Q: The target is shikimate kinase from unclassified Acidobacteriota.

Target sequence: MLQEVPSPLILVGFMGSGKSTVGRELAQRLGWHFADLDDRIEAAAGRPIGMIFRERGEADFRELERRELLQLLGESRGRHTVLALGGGTFAQLQNHDPIRSSGGCTVFLEVPLEELLLRCAGMENRPLFRDEASFRTLYEYRLGFYRQAAVTVVAGGAEPGAISERILEQVRNWRRDLRPA

Starting minibinder: MDFKNMSLQQHFELFEKYFKELKEENPNLSKKEIVKKLVQLFKQGGASVENIVVGMKVLYGVSIPEVEKMYQ

A model of the two together, with the target as the first chain:
Amino acid sequence: MLQEVPSPLILVGFMGSGKSTVGRELAQRLGWHFADLDDRIEAAAGRPIGMIFRERGEADFRELERRELLQLLGESRGRHTVLALGGGTFAQLQNHDPIRSSGGCTVFLEVPLEELLLRCAGMENRPLFRDEASFRTLYEYRLGFYRQAAVTVVAGGAEPGAISERILEQVRNWRRDLRPA
Amino acid sequence: MDFKNMSLQQHFELFEKYFKELKEENPNLSKKEIVKKLVQLFKQGGASVENIVVGMKVLYGVSIPEVEKMYQ
Repeated sequence: MLQEVPSPLILVGFMGSGKSTVGRELAQRLGWHFADLDDRIEAAAGRPIGMIFRERGEADFRELERRELLQLLGESRGRHTVLALGGGTFAQLQNHDPIRSSGGCTVFLEVPLEELLLRCAGMENRPLFRDEASFRTLYEYRLGFYRQAAVTVVAGGAEPGAISERILEQVRNWRRDLRPA
Repeated sequence: MDFKNMSLQQHFELFEKYFKELKEENPNLSKKEIVKKLVQLFKQGGASVENIVVGMKVLYGVSIPEVEKMYQ
């Protein structure tokens, strides 16, 4: 059976989950547009996200994030799109209604916490208990939001191409699972 | 006090400062009762729920569901 892949495909997941890498692979396979929300925010602000946080704080960042998300979702009505969200984007409840209204399919890229810690351990200072505990706590808190995505794909230990194939299998089945009997 | 534009490290420093002050002002309150006051203080000051949750669990051992309940 030939089933269309829903658009936009919206990738959510914690920092280090590979959303941009997998999203580019997906878009290339589908011949779709790829957009990364964090790149869009940085372009709009003219500076890296880390500097936005330091200079303007989290509240101002979340307002900019929401604005850029709404623009990207609007643009996706005109062309098939894979969207990679930032690690905190789907943890903001204010973003759920616009994402749902887009008609797109949210895909949580689940990577085991211990693998995320390794990917993010490129920080050169030794892990302080507080820093690692903060990372684990933030993951635990955000996991409750990520699991609200329409589809979950286990992405740990796999190559982007394999992950992309898993996503395509799941999102085609997602439409079947939601059809009325 | 305006907490909405502070880093996580700045929040941790303020959490510890205000916890100490609240404990000194309320010597008969339990740790959890002090944490509840701290959650409300930082909520009113505009700190994000994420920073409050992370801070209260990491610094004082209060679980995520308990902090969320206090935040409401």

A: All structures and outcomes here are computed from predicted models of the binding interface, not measured.

Q: The first design is V39->I + V54->I + E68->L. Binder V39 has no steady target contact, V54 rests against target S134, T137 and L138, and binder E68 grazes target Y141. What does this do to predicted affinity?

A: It raises it, so this becomes the template, the best design so far and the base for further substitutions. I39 stays off the interface, I54 keeps the same partners, and L68, in helix 4, settles against target Y141. Leucine plausibly suits that aromatic ring better than charged glutamate, but no single substitution can take the credit.

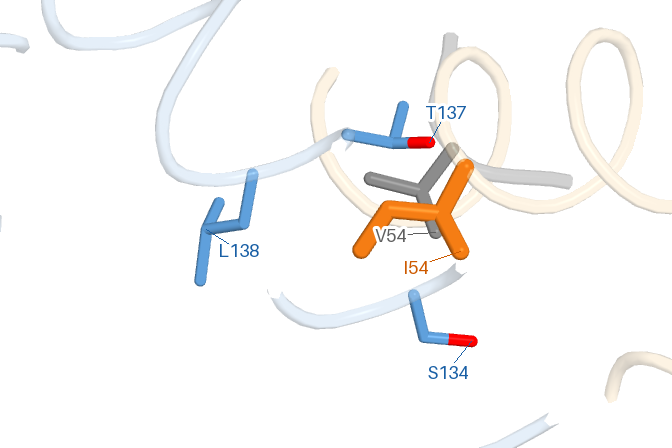
Binder V54->I beside target S134, T137 and L138, with the old side chain gray, the new one orange and target residues blue. The close-ups each come from a single predicted structure, whose polar contacts are dashed; the discussion ignores those that don't recur across predictions.

Q: Binder K20, in helix 1, has no steady target contact. Is K20->E worth synthesizing for tighter binding?

A: Probably not; predicted binding looks unchanged, and the template stays. E20 finds no partner either, which likely explains why reversing the charge matters little.

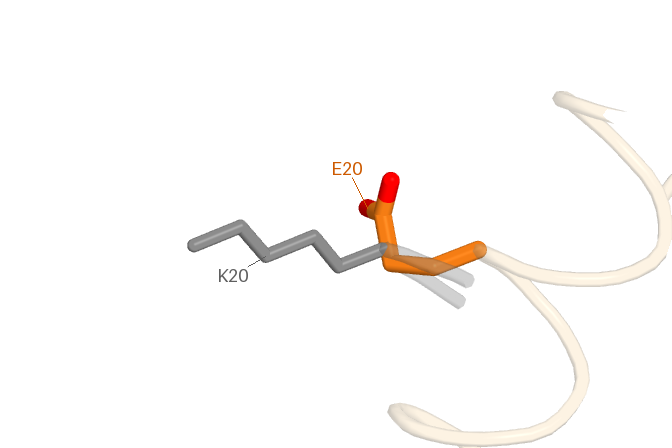
Binder K20->E, with no target residue near enough to draw.

Q: Next is M1->F + L8->H + L68->I. Binder M1 has no lasting contact, L8 brushes target S134, and L68 lies against target Y141. Beneficial, detrimental or neutral?

A: Neutral in the predictions, so none is kept. F1 and H8 make no steady contact, while I68 still meets target Y141. That ring seems to accept either of these similarly sized hydrophobic side chains.

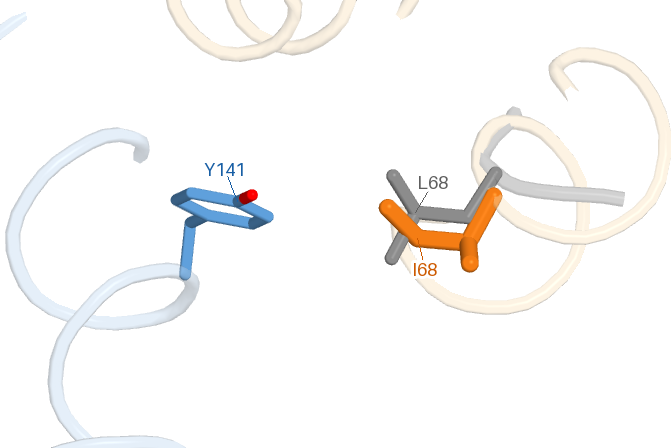
Binder L68->I beside target Y141.

Q: Binder H11, in helix 1, has no stable contact with the target. Does H11->L help or hurt?

A: It helps predicted binding and joins the template. L11 has no target partner either, but binder N5 gains a hydrogen bond to the backbone of target A59, while binder E16 loses its salt bridge to target R130. Leucine may alter how helix 1 sits, though the contacts do not clearly explain the gain.

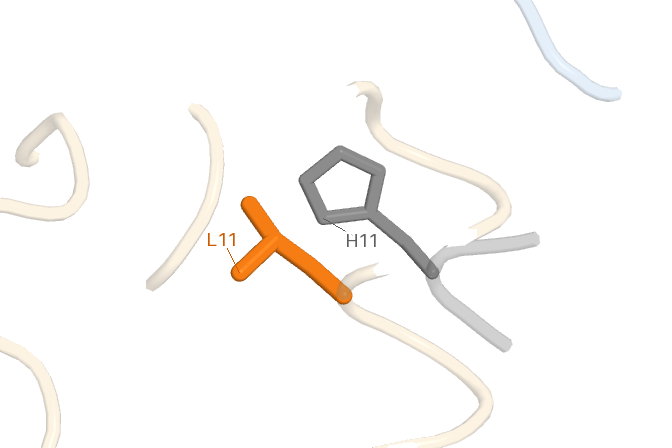
Binder H11->L, with no target residue close enough to show.

Q: Binder N5 has that backbone bond and touches target G57, while V53 and L68 lean on target Y141. True or false: N5->I + V53->L + L68->V binds less tightly than the template.

A: True, far less tightly by prediction, so it is dropped. I5 only skims target F53 through G57, without the hydrogen bond. L53 still meets target Y141, but the shorter V68 hardly reaches it. Looser contact at both sites could be responsible, as could extra bulk at binder position 53.

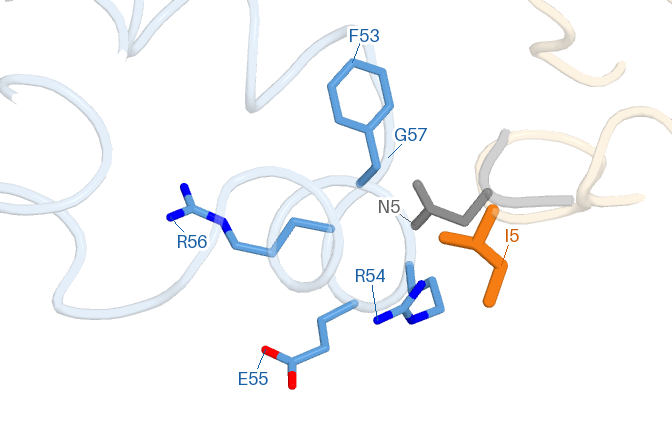
Binder N5->I near target F53 through G57, with the old binder laid onto the new pose.

Q: Binder F12 lies against target R130, V49 grazes target Y141, and I54 covers target S134, T137 and L138. How does F12->Y + V49->I + I54->V affect affinity?

A: It leaves predicted affinity about the same, and the template stands. Y12 keeps target R130 and adds a hydrogen bond to target S134, I49 and V54 retain the old contacts, and binder N5 loses its backbone bond. Gains and losses may cancel, or each may simply be minor.

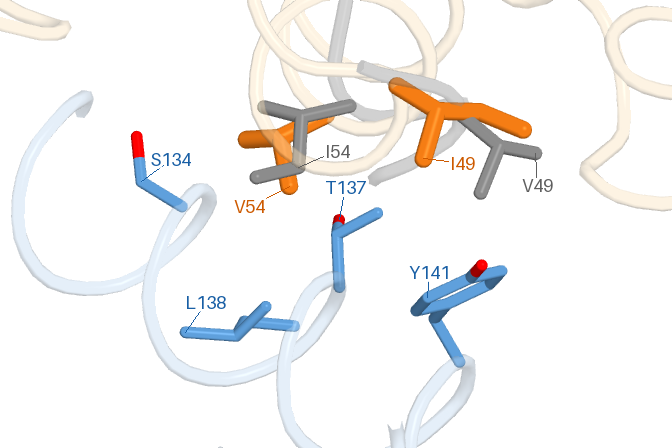
Binder I54->V + V49->I with target S134, T137, L138 and Y141.

Q: Binder I64, in helix 4, sits against target T137, E140 and Y141. Would I64->V be worth making to tighten binding?

A: Probably not; modelled binding is about level, so I64 stays. The smaller valine keeps target E140 and Y141 but gives up T137, while binder V49 now presses on target Y141, perhaps compensating.

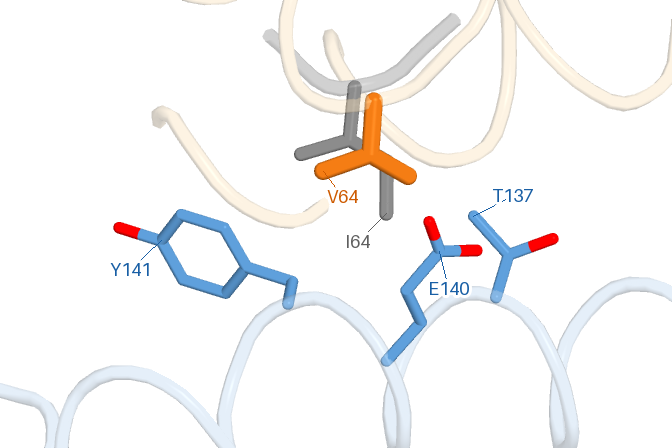
Binder I64->V beside target T137, E140 and Y141.

Q: F12->G + I64->F + L68->F changes the binder's contact with target R130 and its helix 4 contacts with target T137, E140 and Y141. Which label fits: beneficial, detrimental or neutral?

A: Detrimental, with a large predicted loss, and the template is unchanged. G12 loses target R130 and merely brushes target F129. Both phenylalanines keep their predecessors' partners, and binder V58 gains contact with target T137. Glycine removes a broad side chain and may loosen helix 1, while the new rings may fit awkwardly; this design cannot separate those effects.

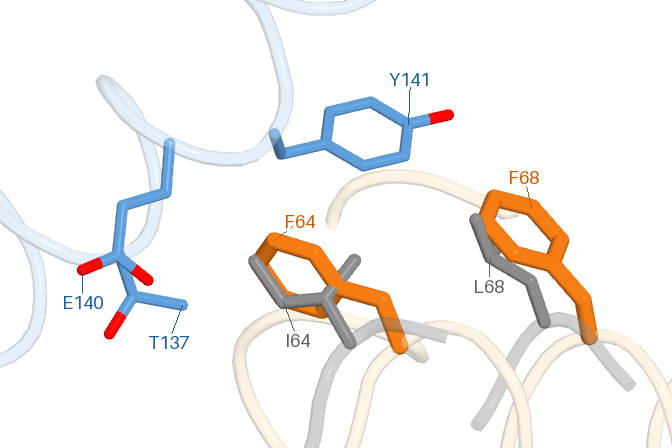
Binder I64->F + L68->F with target T137, E140 and Y141.

Q: Binder V53, in helix 3, rests on target Y141. Does V53->E help or hurt?

A: It hurts predicted binding badly and is discarded. The variant cannot be placed reliably on the target, so its contacts are unknown. A likely cause is the cost of burying a charged carboxylate where valine meets the ring.

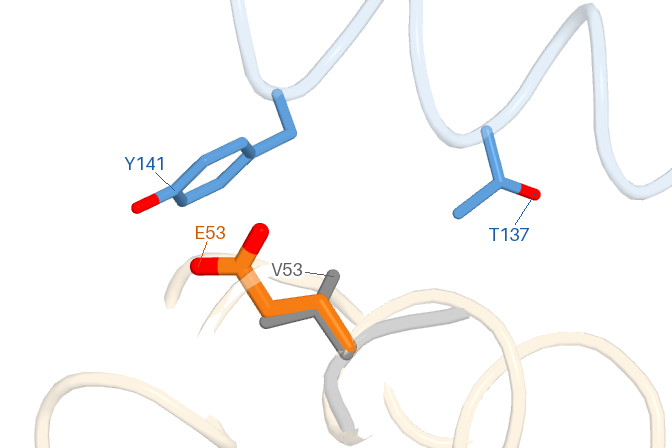
Binder V53->E near target T137 and Y141, with the variant laid onto the template's pose.

Q: Binder N51 grazes target E58, K57 touches target T137 and forms a salt bridge with target E140, and binder L59 has no steady partner. True or false: N51->H + K57->E + L59->Y weakens binding.

A: True, predicted binding is much weaker, and none carries forward. H51 still only grazes target E58, and Y59 finds no steady partner. E57 touches and hydrogen-bonds to target T137, but the salt bridge is gone. Reversing the charge near acidic target E140 is the natural suspect, although the other substitutions may contribute.

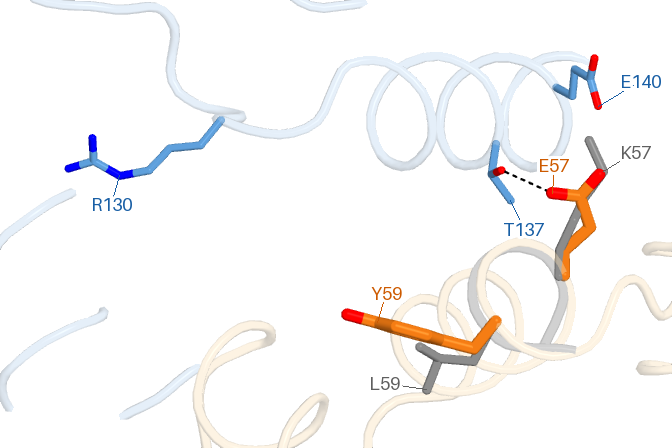
Binder K57->E + L59->Y with target R130, T137 and E140.

Q: What does L59->I alone do to affinity, given that this helix 3 leucine has no lasting target contact?

A: Computed affinity hardly moves, so the template keeps L59. Isoleucine makes no lasting contact either, and probably preserves the local hydrophobic character.

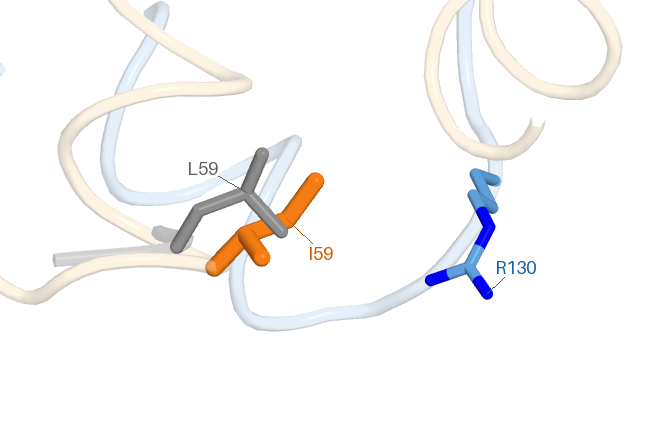
Binder L59->I with target R130.

Q: Binder F12, in helix 1, lies along target R130. Is F12->Y by itself worth synthesizing for a tighter binder?

A: Probably not; expected binding is similar, and F12 stays. Tyrosine keeps the contact with target R130, and its hydroxyl bonds to target S134. That bond may only repay the cost of taking both polar groups out of water.

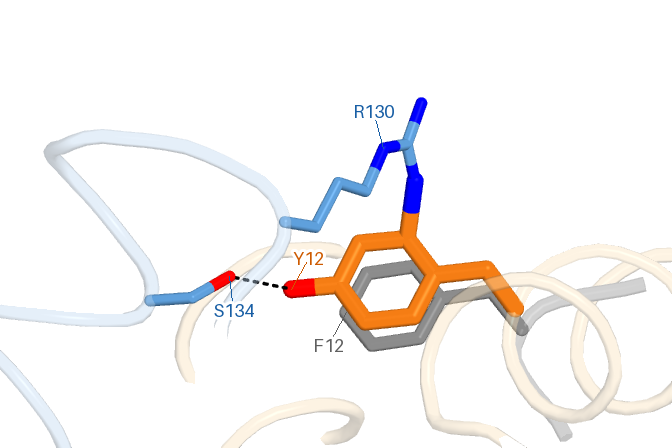
Binder F12->Y beside target R130 and S134.

Q: Binder S48, in the loop before helix 3, hydrogen-bonds to target E58. Is S48->D beneficial, detrimental or neutral?

A: Strongly detrimental in the predictions, so S48 remains. Aspartate lies against target E58 without the hydrogen bond. Replacing a hydroxyl donor with a negative charge probably turns an attraction into a repulsion.

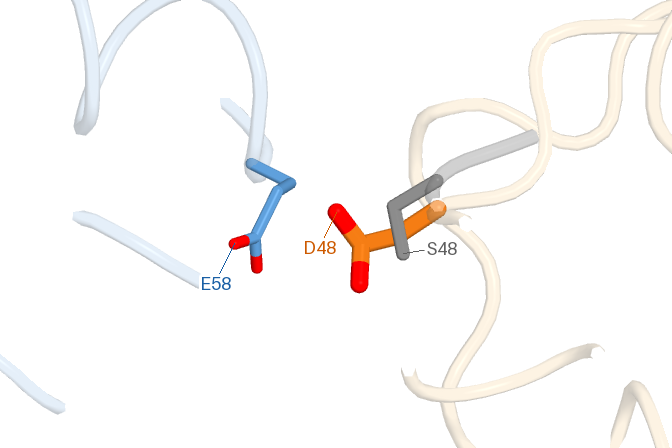
Binder S48->D beside target E58.

Q: Binder E50, in helix 3, sits near the like charge of target E58, touches target L138 and Y141, and forms a salt bridge with target R142. Does E50->L help or hurt?

A: It hurts modelled binding greatly and is not adopted. Leucine keeps target L138 and Y141 and removes the like-charge pairing, but loses the bridge to target R142. That bridge appears to be worth more than any relief from repulsion.

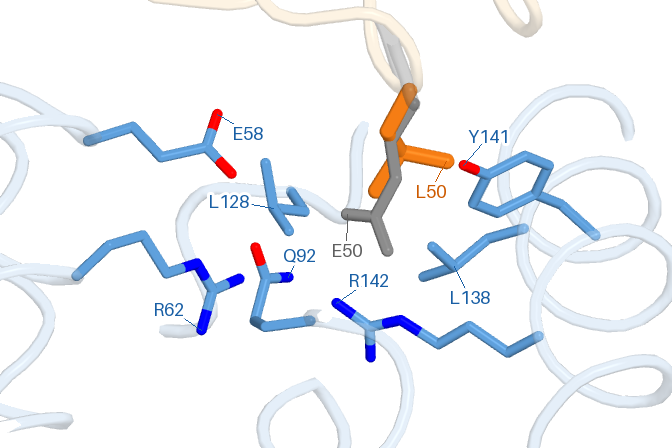
Binder E50->L among target residues including E58, L138, Y141 and R142.

Q: Back to binder I64, against target T137, E140 and Y141. True or false: I64->Y binds less tightly than the template.

A: True, by a wide predicted margin, so I64 is retained. Tyrosine keeps target E140 and Y141 and loses T137. Valine loses that same contact harmlessly, so the ring's bulk or its hydroxyl is the likelier problem.

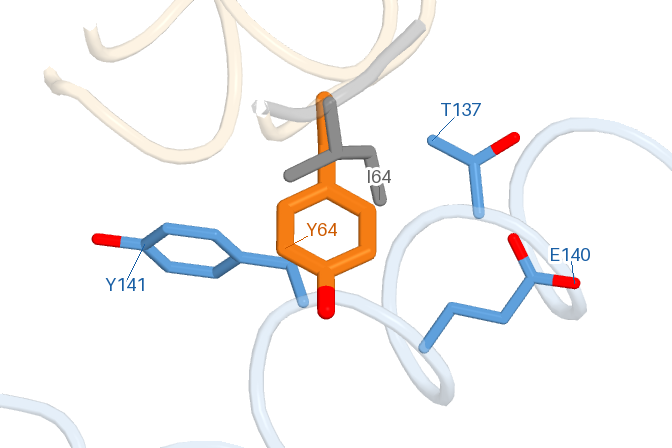
Binder I64->Y beside target T137, E140 and Y141.

Q: Binder V49, in helix 3, only skims target Y141. What does V49->I do to affinity?

A: It leaves predicted affinity essentially alone and is not kept. Isoleucine also just skims the ring, so its extra carbon seems to add little useful contact.

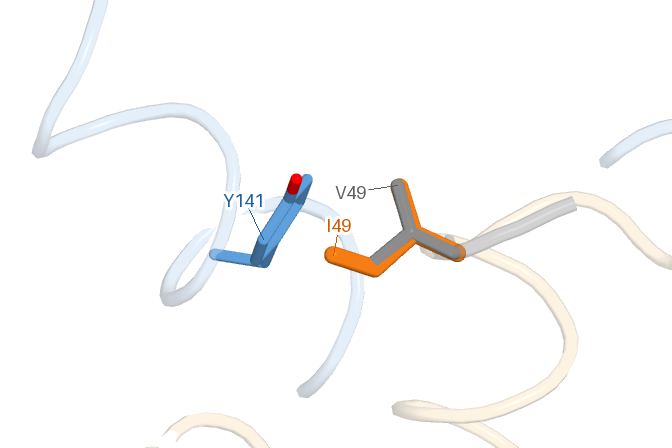
Binder V49->I beside target Y141.

Q: Which design is best overall?

A: The template carrying H11->L + V39->I + V54->I + E68->L. It is predicted to bind far better than the start, with a confidently modelled interface.

Final sequence: MDFKNMSLQQLFELFEKYFKELKEENPNLSKKEIVKKLIQLFKQGGASVENIVIGMKVLYGVSIPEVLKMYQ

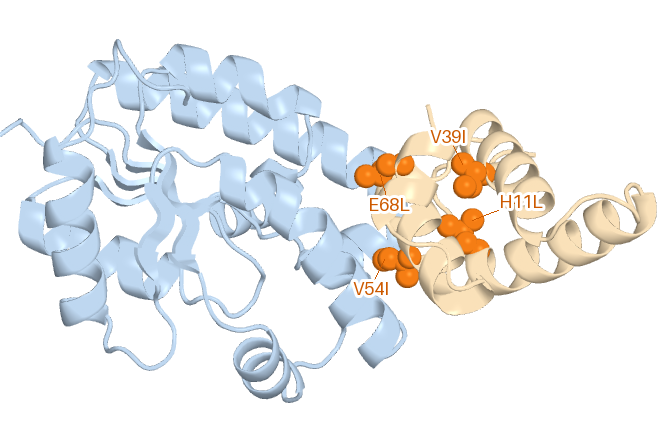
The whole final complex, with the target pale blue, the binder pale orange and side chains that differ from the start as orange spheres.

Q: What does this target want from a binder?

A: The predictions favor compact hydrophobic side chains along the target helix spanning A133 to R142. Binder V53, I64 and L68 gather around target Y141, binder I54 covers target S134, T137 and L138, and binder V58 meets target A133. Valine is tolerated at binder position 64, as are valine at 54 and isoleucine at 68 in the combinations tried.

Around that patch, they favor matched polar partners: binder E50 for target R142, binder S48 as a hydrogen-bond donor to target E58, and probably binder K57 for target E140. Either phenylalanine or tyrosine at binder position 12 suits target R130, while binder K4 and N5 meet target A59 and G57. Leucine is favored over histidine at binder position 11 despite making no steady target contact.

They disfavor acidic residues at binder positions 48 and 53, leucine in place of E50, and tyrosine at 64. Glycine at 12, isoleucine at 5 and glutamate at 57 are also suspect, though each appears only alongside other substitutions.